# A nanobody on the strand-and-helix face of a DUF559 domain protein

## The covered surface

The binder here covers a patch where a β-strand runs beside two helical stretches of the target, a DUF559 domain-containing protein from Sphingomonadales. The strand offers mostly greasy side chains, while the helices add acidic and basic ones, so a binder has to satisfy both characters at once. Every structure and every outcome below was computed; nothing was measured in a laboratory.

Target sequence: MKRARYMRKNMTLPEVLLWQQIKGKKPKFRKQYPIGDYVVDFACTAARLLVEIDGKAHDMGDNPQRDIARQQLLEAKGWSVLRIPASEVLADPSAIAEGLLRKVSDQ

Starting nanobody (VHH) sequence: QVQLVESGGGLVQVGGSLRLSCVVSGSDARILIMGWYRQAPGKRREMVADIFIGGFTEYAGSVKGRFTISRDNAKKTSYLQMNNVKPEDTGVYYCRLYADGSYWGQGTQVTVSS

Modelled complex:
């Protein structure tokens, strides 16, 4: 199944580092969360927060119009969408994780 | 001890502009999220805007396109530029910080008058 290959691609290093910091913690995050036609890197369903690690879109940087449309669609469905640069996760994954956990705990 | 000091609040005419500032002092921790919340009389405190480390932003639907949040990491300051203000923007605006802890400012009043 060619579409399953896209969905089963391994997490990038920043995604692994962040997941290691948030897995098993409360509030619960899920990895590789399917929503509509998208698979997002992480989701906290209790807080309706989606998290994307940004830094691997096309080699020329980002695709801002596609990202804006995707974010607007998810926000219209009642989700908050947080995009985190991969470089920030790599610099200090535990600090990023602590901030995420605190934000979703304040719901 | 961490302190969050809001400034820039006051009276503003409908359709006008106002810029709020929040300065963080007393912390060397990496500031992951700086945000603004507001509370109108008789209503619950609501999120207005967040700006995350690396510059990504999130806005309440009611302010999207009118308000802009930014941050200056060197000054540990966030800014909320409020344009085309409406009467429903009246309320107390609170700075919010997520870092090695979760912190609130004391609030600054914004009053939109016709």
């Amino acid at each position: 199944m060619k579409r399953a290959r896209y969905m089963r691609k391994n997490m990038t290093l920043p995604e692994v580092l962040l997941w290691q910091q948030i897995k098993g913690k409360k509030p619960k995050f899920r990895k590789q969360y399917p929503i509509g036609d998208y698979v997002v890197d992480f989701a906290c369903t209790a807080a309706r927060l989606l998290v994307e690690i940004d830094g691997k879109a096309h080699d020329m940087g980002d695709n801002p119009q596609r990202d804006i449309a995707r974010q607007q669609l998810l926000e219209a469905k009642g989700w908050s969408v947080l995009r985190i640069p991969a470089s920030e996760v790599l610099a200090d994954p535990s600090a990023i994780a602590e901030g995420l956990l605190r934000k979703v705990s304040d719901q | 001890q961490v302190q969050l000091v809001e400034s820039g609040g006051g009276l503003v005419q409908v359709g006008g502009s106002l810029r709020l500032s929040c300065v963080v002092s007393g912390s060397d921790a990496r500031i992951l999220i700086m945000g603004w919340y507001r509370q109108a009389p008789g209503k619950r405190r609501e999120m207005v805007a967040d700006i995350f480390i690396g510059g990504f932003t999130e806005y309440a639907g009611s302010v999207k396109g009118r308000f802009t949040i930014s941050r200056d990491n060197a000054k540990k300051t966030s800014y909320l530029q409020m344009n085309n203000v409406k009467p429903e923007d009246t309320g107390v605006y609170y700075c919010r910080l997520y870092a090695d802890g979760s912190y609130w400012g004391q609030g600054t009043q914004v009053t939109v008058s016709s």

Both chains are numbered sequentially, so the nanobody numbers follow no antibody scheme. In the starting model, the first loop (CDR1) placed Arg30 against target Asp92 and Leu32 against target Ala95, Glu98 and Gly99. The second loop (CDR2) laid Phe52 and Phe56 along the strand, target residues 82 to 85, and paired Asp50 with target Lys103. The third loop (CDR3) reached the last helix, where Arg96 and Tyr98 met target Asp106. Each step below was made from the best design so far.

## All three loops, then the second loop along the strand

The first step combined Leu32Tyr/Phe56Tyr/Asp100Gln/Gly101Tyr. Leu32 had packed on target Ala95, Glu98 and Gly99, and Phe56 on target Arg83, Ile84 and Pro85. Asp100 had given a backbone hydrogen bond to target Arg102, which Gly101 only just reached. The modelled interface deteriorated, and the start remained the best design so far. The model could not place this variant reliably, so there are no new contacts to read, and the four substitutions cannot be told apart.

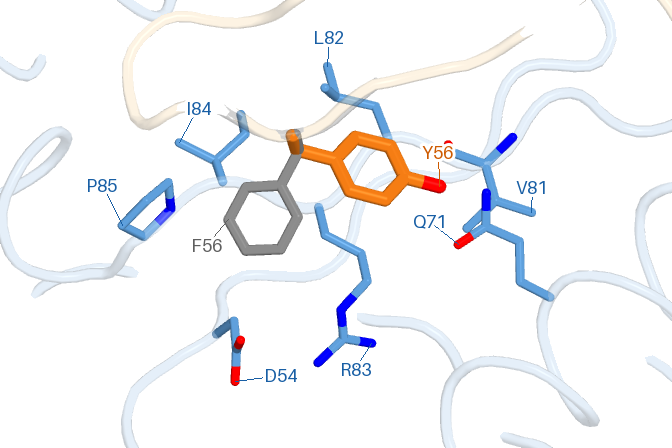
Phe56Tyr, with the variant laid onto the earlier design's pose: old side chain gray, new one orange, and target residues, including Arg83, Ile84 and Pro85, blue. Only one of the repeated predictions is pictured each time, with dashes for its possible hydrogen bonds; some don't hold up in repeat predictions, and the text doesn't count them.

Next came Thr57Ile, also in the second loop. Thr57 had no lasting contact with the target. The modelled interface held level, and the substitution was not carried forward. Ile57 found no lasting contact either, which probably explains why the swap mattered so little.

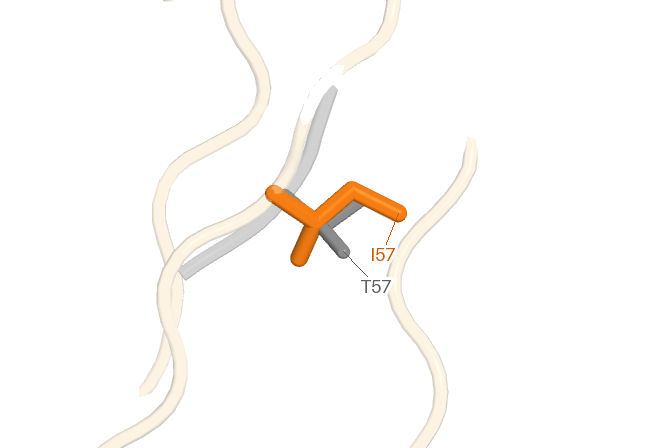
Thr57Ile, with the old binder laid onto the new pose; no target residue is close enough to be drawn.

The following step was Phe56Gly, at the side chain that had packed on target Arg83, Ile84 and Pro85. The modelled interface improved, and Gly56 became part of the best design so far. Gly56 itself made no steady contact, but the binder shifted. Leu32 now packed on target Leu82, Ile84 and Leu100, while Arg30 lost its salt bridge with target Asp92. Removing a bulky side chain may have let the first loop settle nearer the greasy strand.

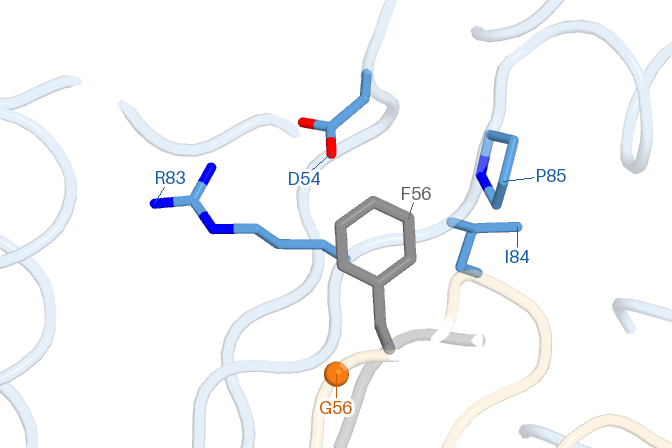
Phe56Gly, with target residues Asp54, Arg83, Ile84 and Pro85.

Phe52Trp was then tried, on the same loop. Phe52 had packed on target Val81 and Leu82. The modelled interface deteriorated, and Phe52 stayed. Trp52 kept target Leu82 and added target Gly99 and Leu100, but the pose moved again. Leu32 lost target Ile84, and the backbone hydrogen bond between binder Ala99 and target Gly99 disappeared. The larger ring system was probably too big to fit without disturbing its neighbors.

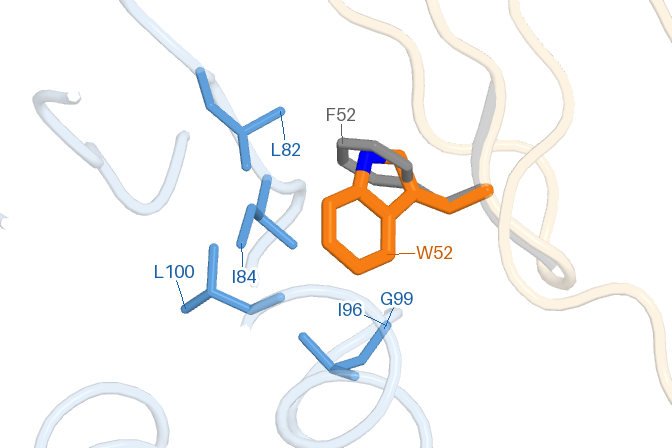
Phe52Trp, with the old binder laid onto the new pose and target residues Leu82, Ile84, Ile96, Gly99 and Leu100.

Gly54Val came next. Gly54 sat at the tip of the loop, in slight contact with target Arg83 and Pro85. The modelled interface deteriorated sharply, and Gly54 was kept. No trustworthy placement came out of the model, so the contacts cannot explain the result; one possibility is that the tip has no room for a branched side chain.

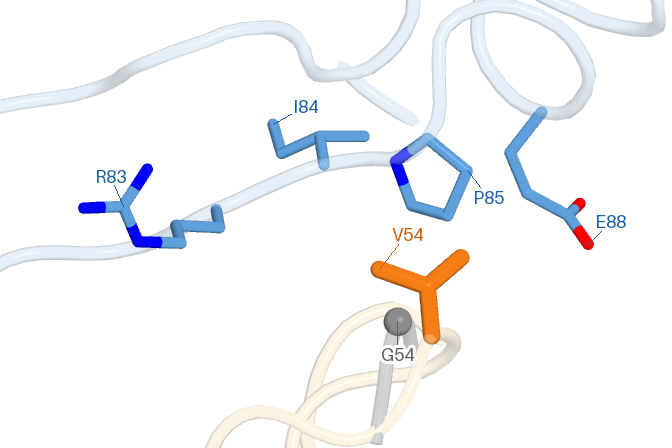
Gly54Val, with the variant laid onto the earlier design's pose and target residues Arg83, Ile84, Pro85 and Glu88.

## The first and third loops beside the acidic residues

Attention then moved to the first loop with Arg30Asp. In the shifted pose, Arg30 packed on target Glu88 and formed a salt bridge with it. The modelled interface deteriorated by a wide margin, and Arg30 was retained. The binder's position was no longer well defined. Reversing the charge would put an acid near target Glu88, and repulsion is the likely reason.

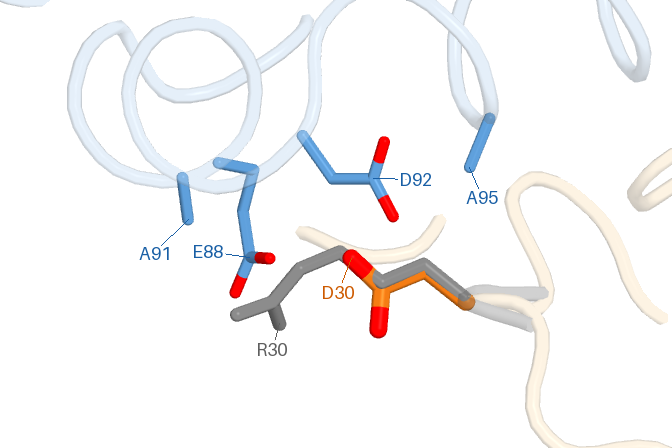
Arg30Asp, with the variant laid onto the earlier design's pose and target residues Glu88, Ala91, Asp92 and Ala95.

In the third loop, Ala99Arg was tried. Ala99 had touched the target only through a backbone-to-backbone hydrogen bond with target Gly99. The modelled interface improved greatly, and Arg99 joined the best design so far. That backbone bond survived, and the new side chain formed a salt bridge with target Glu88. Elsewhere, Phe52 gained packing on target Leu49 and Ser80, and Ile53 on target Pro85. A positive charge facing an acidic residue is the plainest explanation.

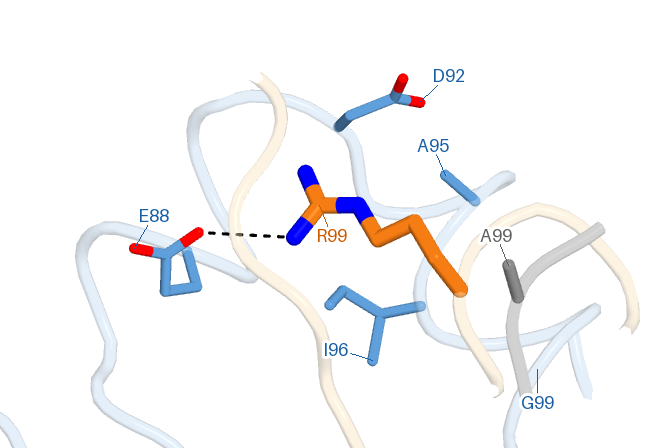
Ala99Arg, with target residues Glu88, Asp92, Ala95, Ile96 and Gly99.

## The second loop again: its edge and its base

Gly56Phe put the original residue back at position 56, now in the newer design. Gly56 had only grazed target Gln71 and Val81. The modelled interface deteriorated severely, and Gly56 stayed. Phe56 did little more than graze target Gln71, Glu75 and Val81. Arg30 gained packing on target Asp92, Leu32 on target Ile96, and Ser102 a hydrogen bond to target Asp106. Against that, Leu32 lost target Leu82, Phe52 lost target Leu49, and the salt bridge between Asp50 and target Lys103 was gone. The ring seems to have brought bulk without useful packing.

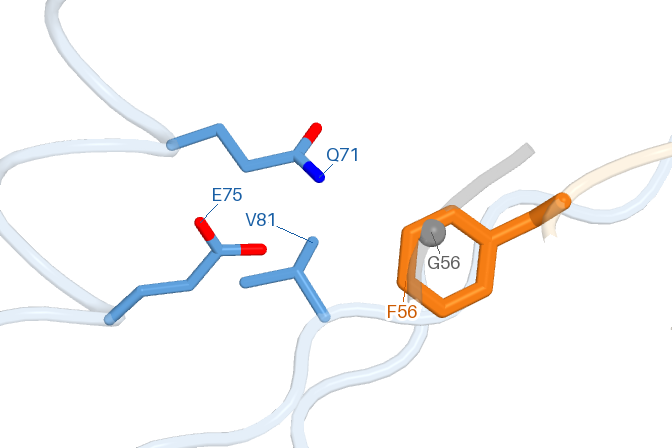
Gly56Phe, with target residues Gln71, Glu75 and Val81.

Glu58Asn followed, at the base of the same loop. Glu58 had packed on target Ser80, hydrogen-bonded to it, and formed a salt bridge with target Lys103. The modelled interface deteriorated markedly, and Glu58 was kept. Asn58 held no steady contact, and Phe52 lost its packing on target Leu49. Asn is shorter than Glu and carries no charge, so it could not replace the pairing with the lysine.

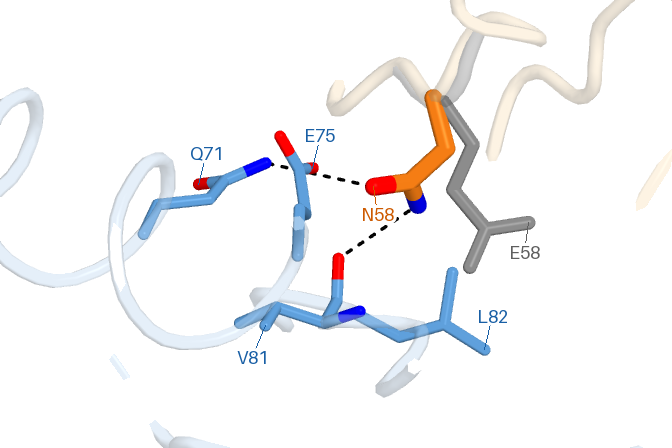
Glu58Asn, with the old binder laid onto the new pose and target residues Gln71, Glu75, Val81 and Leu82.

## The third loop at the last helix, and Phe52 on the strand

Four substitutions came together in Ile33Leu/Arg96Lys/Tyr98Phe/Arg99Val. Ile33 had packed on target Lys103. Arg96 had a salt bridge with target Asp106, although it also lay close to the like-charged target Arg102. Tyr98 had packed on target Gly99, Arg102 and Lys103 and hydrogen-bonded to target Asp106, while Arg99 had held target Glu88 and the backbone of target Gly99. The modelled interface deteriorated heavily, and none of the four was carried forward. The variant had no dependable pose. Val99 cannot form a salt bridge, which may have contributed, but the shares cannot be separated.

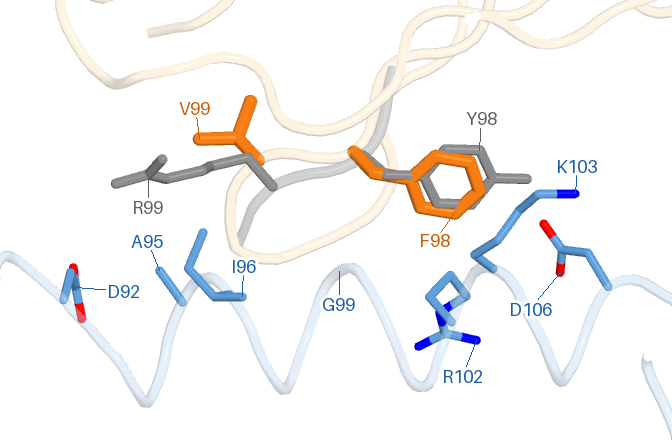
Tyr98Phe and Arg99Val, with the variant laid onto the earlier design's pose and target residues including Asp92, Gly99, Arg102, Lys103 and Asp106.

Phe52Met returned to the strand, where Phe52 now packed on target Leu49, Ser80, Val81 and Leu82. The modelled interface deteriorated, and Phe52 remained. Met52 kept only target Leu82, and the pose shifted. Arg30 turned from target Glu88 to Asp92, packing on it and giving it a backbone hydrogen bond, and Leu32 gained target Ile96. Asp50 lost its salt bridge with target Lys103, and Ile53 its packing on target Pro85. Met is greasy but lacks the flat aromatic ring, which may be why it covered less of the strand.

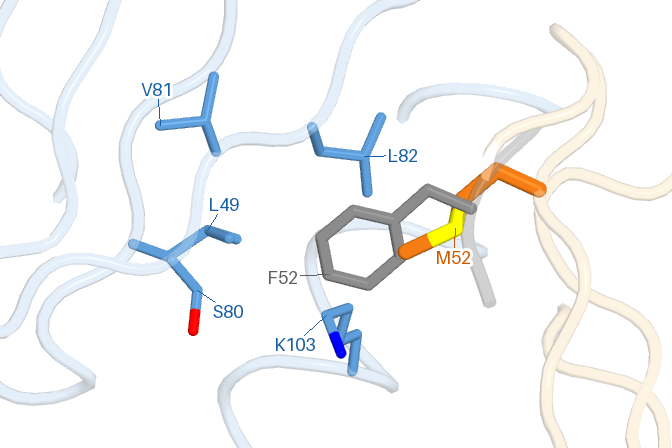
Phe52Met, with target residues Leu49, Ser80, Val81, Leu82 and Lys103.

Phe52Trp was then repeated in this newer design, against the same four target contacts. This time the modelled interface deteriorated drastically, and Phe52 stayed once more. The model gave no pose worth interpreting. As before, the extra size of Trp is the likeliest problem.

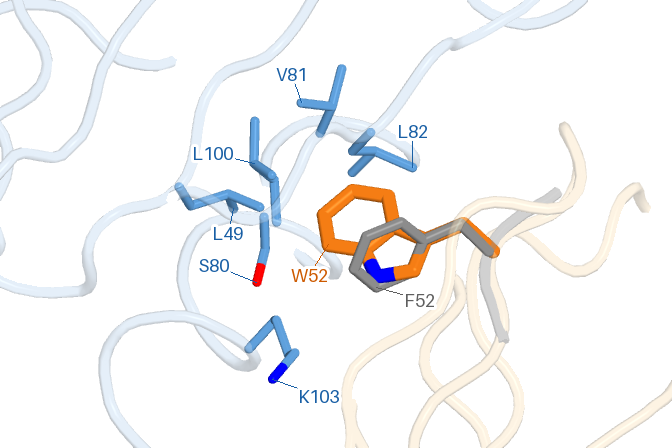
Phe52Trp, with the variant laid onto the earlier design's pose and target residues Leu49, Ser80, Val81, Leu82, Leu100 and Lys103.

## The tip of the second loop and the middle of the first

The next step joined Ile53Ala/Gly54Ser/Arg99Lys/Asp100Leu. Ile53 had packed on target Pro85 and Glu88, and Gly54 had shared a backbone-to-backbone hydrogen bond with target Arg83. Arg99 had held target Glu88 and the backbone of target Gly99, and Asp100 had packed on target Ala95. The modelled interface deteriorated greatly, and the best design so far was unchanged. With no reliable placement and four substitutions at once, this step alone cannot show which one did the damage.

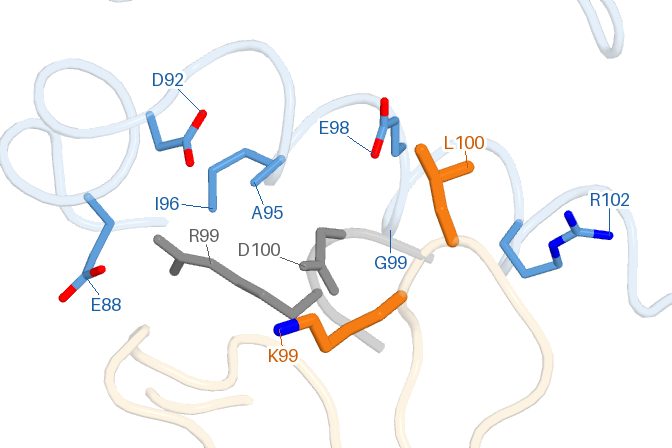
Arg99Lys and Asp100Leu, with the variant laid onto the earlier design's pose and target residues including Glu88, Asp92, Ala95, Glu98 and Gly99.

Ile53Ala was then tested by itself, at the same contacts with target Pro85 and Glu88. The modelled interface again deteriorated greatly, and Ile53 was kept. The binder's placement was lost here too. Ala is much smaller and offers less greasy surface, a probable cause; the substitution was harmful alone, so it may also have weighed on the previous combination.

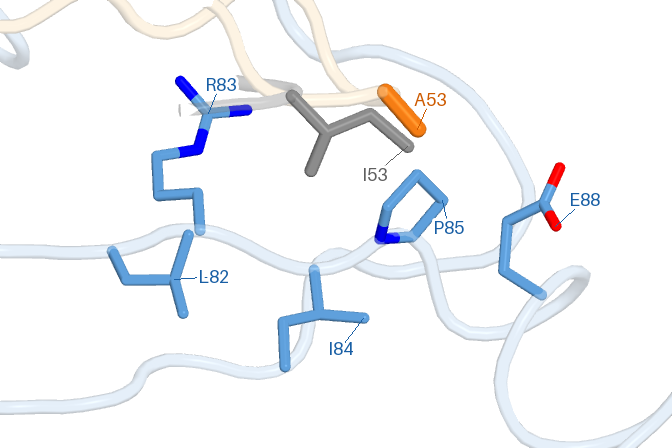
Ile53Ala, with target residues Leu82, Arg83, Ile84, Pro85 and Glu88.

Ile33Trp changed the middle of the first loop, where Ile33 had packed on target Lys103. The modelled interface deteriorated steeply, and Ile33 stayed. Trp33 packed on target Gly99 and Leu100 instead, and Phe52 picked up target Lys103. The pose had moved, however: Arg30 no longer packed on target Glu88, and Leu32 lost target Leu82 and Ile84. A side chain this large probably pushed the first loop off the strand.

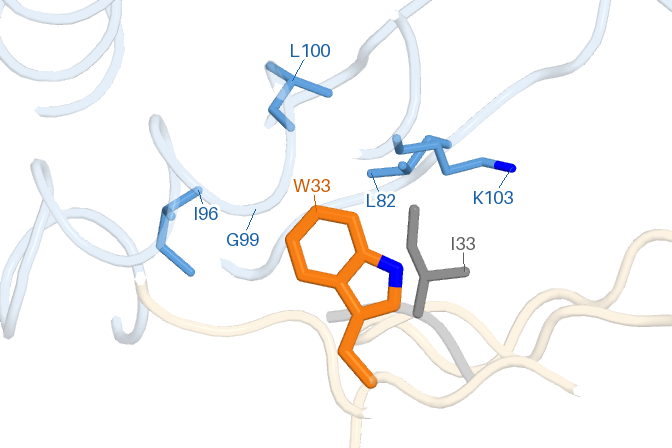
Ile33Trp, with target residues Leu82, Ile96, Gly99, Leu100 and Lys103.

## Charge and polarity across the loops

Another combination was Phe52Leu/Glu58Gln/Arg96Asn/Gly101Asn. Phe52 had covered target Leu49, Ser80, Val81 and Leu82. Glu58 had held target Ser80 and Lys103, Arg96 had paired with target Asp106, and Gly101 had lightly touched target Glu98, Gly99 and Arg102. The modelled interface deteriorated profoundly, and all four were dropped. Leu52 packed on target Leu82 and Ile84 only, Gln58 made only marginal contacts, Asn96 made no steady one, and Asn101 just brushed target Arg102. Arg30, Leu32 and Ile53 also lost packing, on target Glu88, Leu82 and Pro85 respectively. Two charged residues had become neutral, which fits the missing salt bridges, though no single substitution can be blamed.

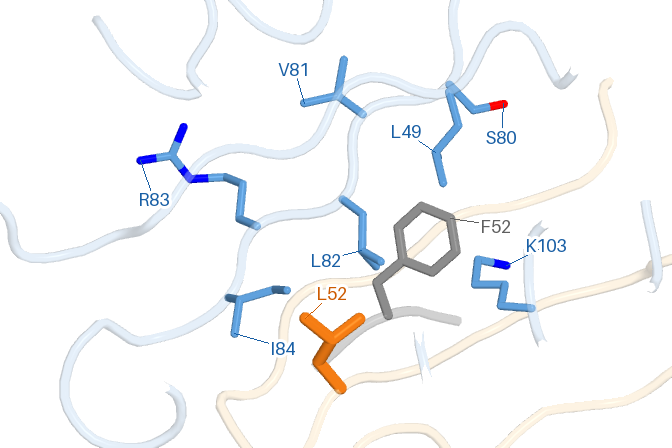
Phe52Leu, with target residues including Leu49, Ser80, Val81, Leu82, Ile84 and Lys103.

Arg30Pro/Arg99Ser/Asp100Arg/Gly101Asp was the next combination. Arg30 and Arg99 had each formed a salt bridge with target Glu88, Asp100 had packed on target Ala95, and Gly101 had lightly touched target Glu98, Gly99 and Arg102. The modelled interface improved, and all four entered the best design so far. Arg100 now formed salt bridges with target Asp92 and Glu98, hydrogen-bonded to target Ser94, and packed on target Ala95 and Glu98. Asp101 formed a salt bridge with target Arg102. Pro30 packed on target Asp92, Ala95 and Ile96, and Ser99 kept the backbone bond with target Gly99. Ile33 gained target Leu82 and Ile53 gained target Ile84, while Asp50 lost target Lys103 and Phe52 lost target Leu49 and Ser80. The new pairs of opposite charges probably outweighed those given up, but the credit belongs to the set.

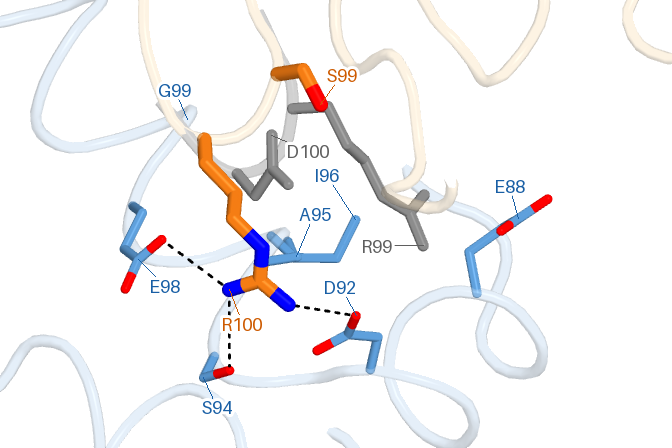
Asp100Arg and Arg99Ser, with target residues including Glu88, Asp92, Ser94, Ala95, Glu98 and Gly99.

Ser102Tyr was tried at the end of the third loop, where Ser102 had hydrogen-bonded to target Arg102. The modelled interface deteriorated, and Ser102 was retained. Tyr102 packed on target Arg102, but the hydrogen bond was no longer there. The small polar residue seems to suit this spot better than a large aromatic one.

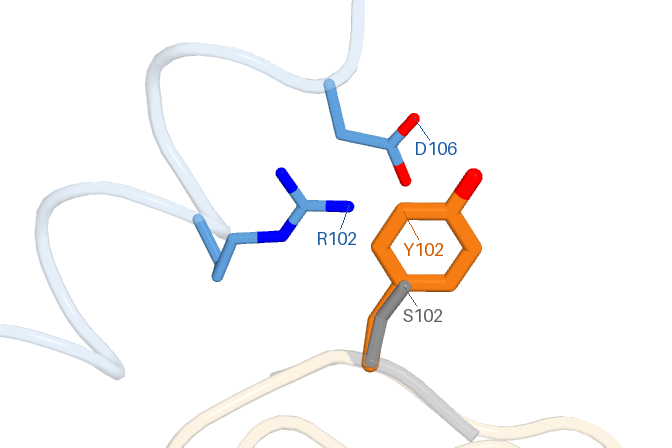
Ser102Tyr, with target residues Arg102 and Asp106.

Ile53Asn revisited the tip of the second loop, where Ile53 now packed on target Ile84 and Glu88. The modelled interface deteriorated very strongly, and Ile53 was kept. Asn53 bonded to the backbone of target Arg83 through both its own backbone and its side chain. Pro30 gained target Glu88 but lost target Asp92 and Ala95, and Phe52 exchanged target Val81 for Ser80. The new hydrogen bonds apparently did not make up for the greasy packing that a polar side chain cannot supply.

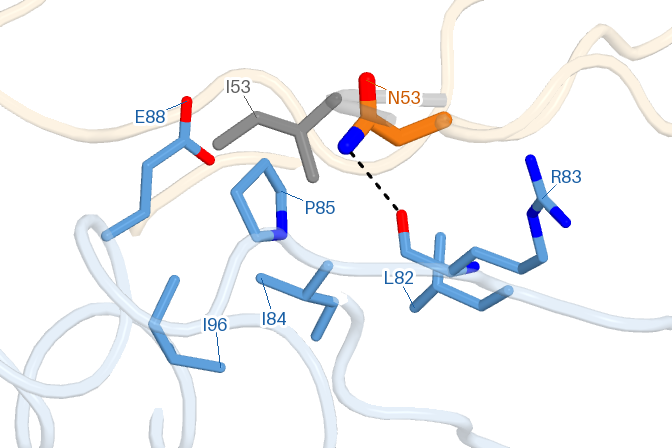
Ile53Asn, with target residues including Arg83, Ile84, Pro85 and Glu88.

The overall best was therefore the design that carried Phe56Gly and then the four-part set, and differed from the start by Arg30Pro/Phe56Gly/Ala99Ser/Asp100Arg/Gly101Asp. Its modelled interface was greatly improved over the start, and its predicted pose was confident.

Final design sequence: QVQLVESGGGLVQVGGSLRLSCVVSGSDAPILIMGWYRQAPGKRREMVADIFIGGGTEYAGSVKGRFTISRDNAKKTSYLQMNNVKPEDTGVYYCRLYSRDSYWGQGTQVTVSS

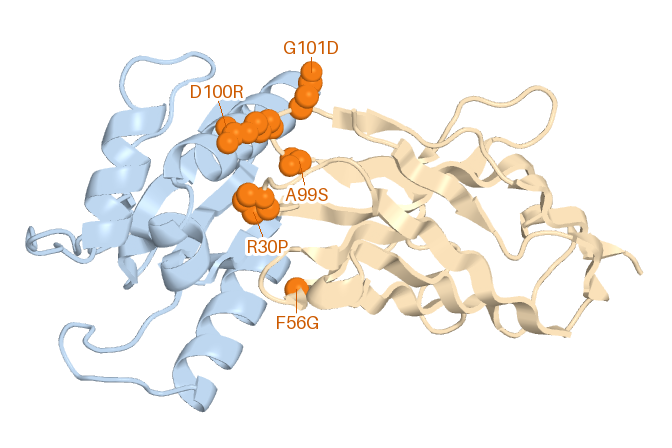
The whole final complex, with the target pale blue, the binder pale orange, and the side chains that differ from the start shown as orange spheres.

## What this surface asks of a binder

The predictions favor a greasy second loop on the strand. Position 52 wants Phe: Trp was worse twice, Met was worse, and Leu failed within a combination. Position 53 wants Ile, since both Ala and Asn were strongly disfavored alone. Gly suits position 54, where Val failed alone and Ser only in company. Gly is also favored at position 56, where Phe was worse when restored. Position 57 appears tolerant, judging by the single swap tried.

In the first loop, Leu32 reaches target Leu82, Ile84, Gly99 and Leu100, and Ile33 should not be exchanged for Trp. Leu at 33 and Tyr at 32 were tried only in failed combinations, so those verdicts stay open. Position 30 should not be acidic; Arg served there, and Pro was part of a set that improved the model.

Around the helices, opposite charges are the theme. Glu58 is favored near target Ser80 and Lys103, and Arg96 opposite target Asp106, although Lys and Asn at 96 were never tested alone. Tyr98 also contacts target Asp106, with the same caution about Phe. Arg99 helped greatly on its own, yet Ser99 worked beside Arg100 and Asp101, which face target Asp92 and Glu98 and target Arg102 respectively. The predictions support that arrangement as a group, not each member separately. Ser102 is best left small and polar. What to avoid, then, is bulk at the tight positions, polar or shortened side chains on the greasy strand, and acids set against the target's own acids.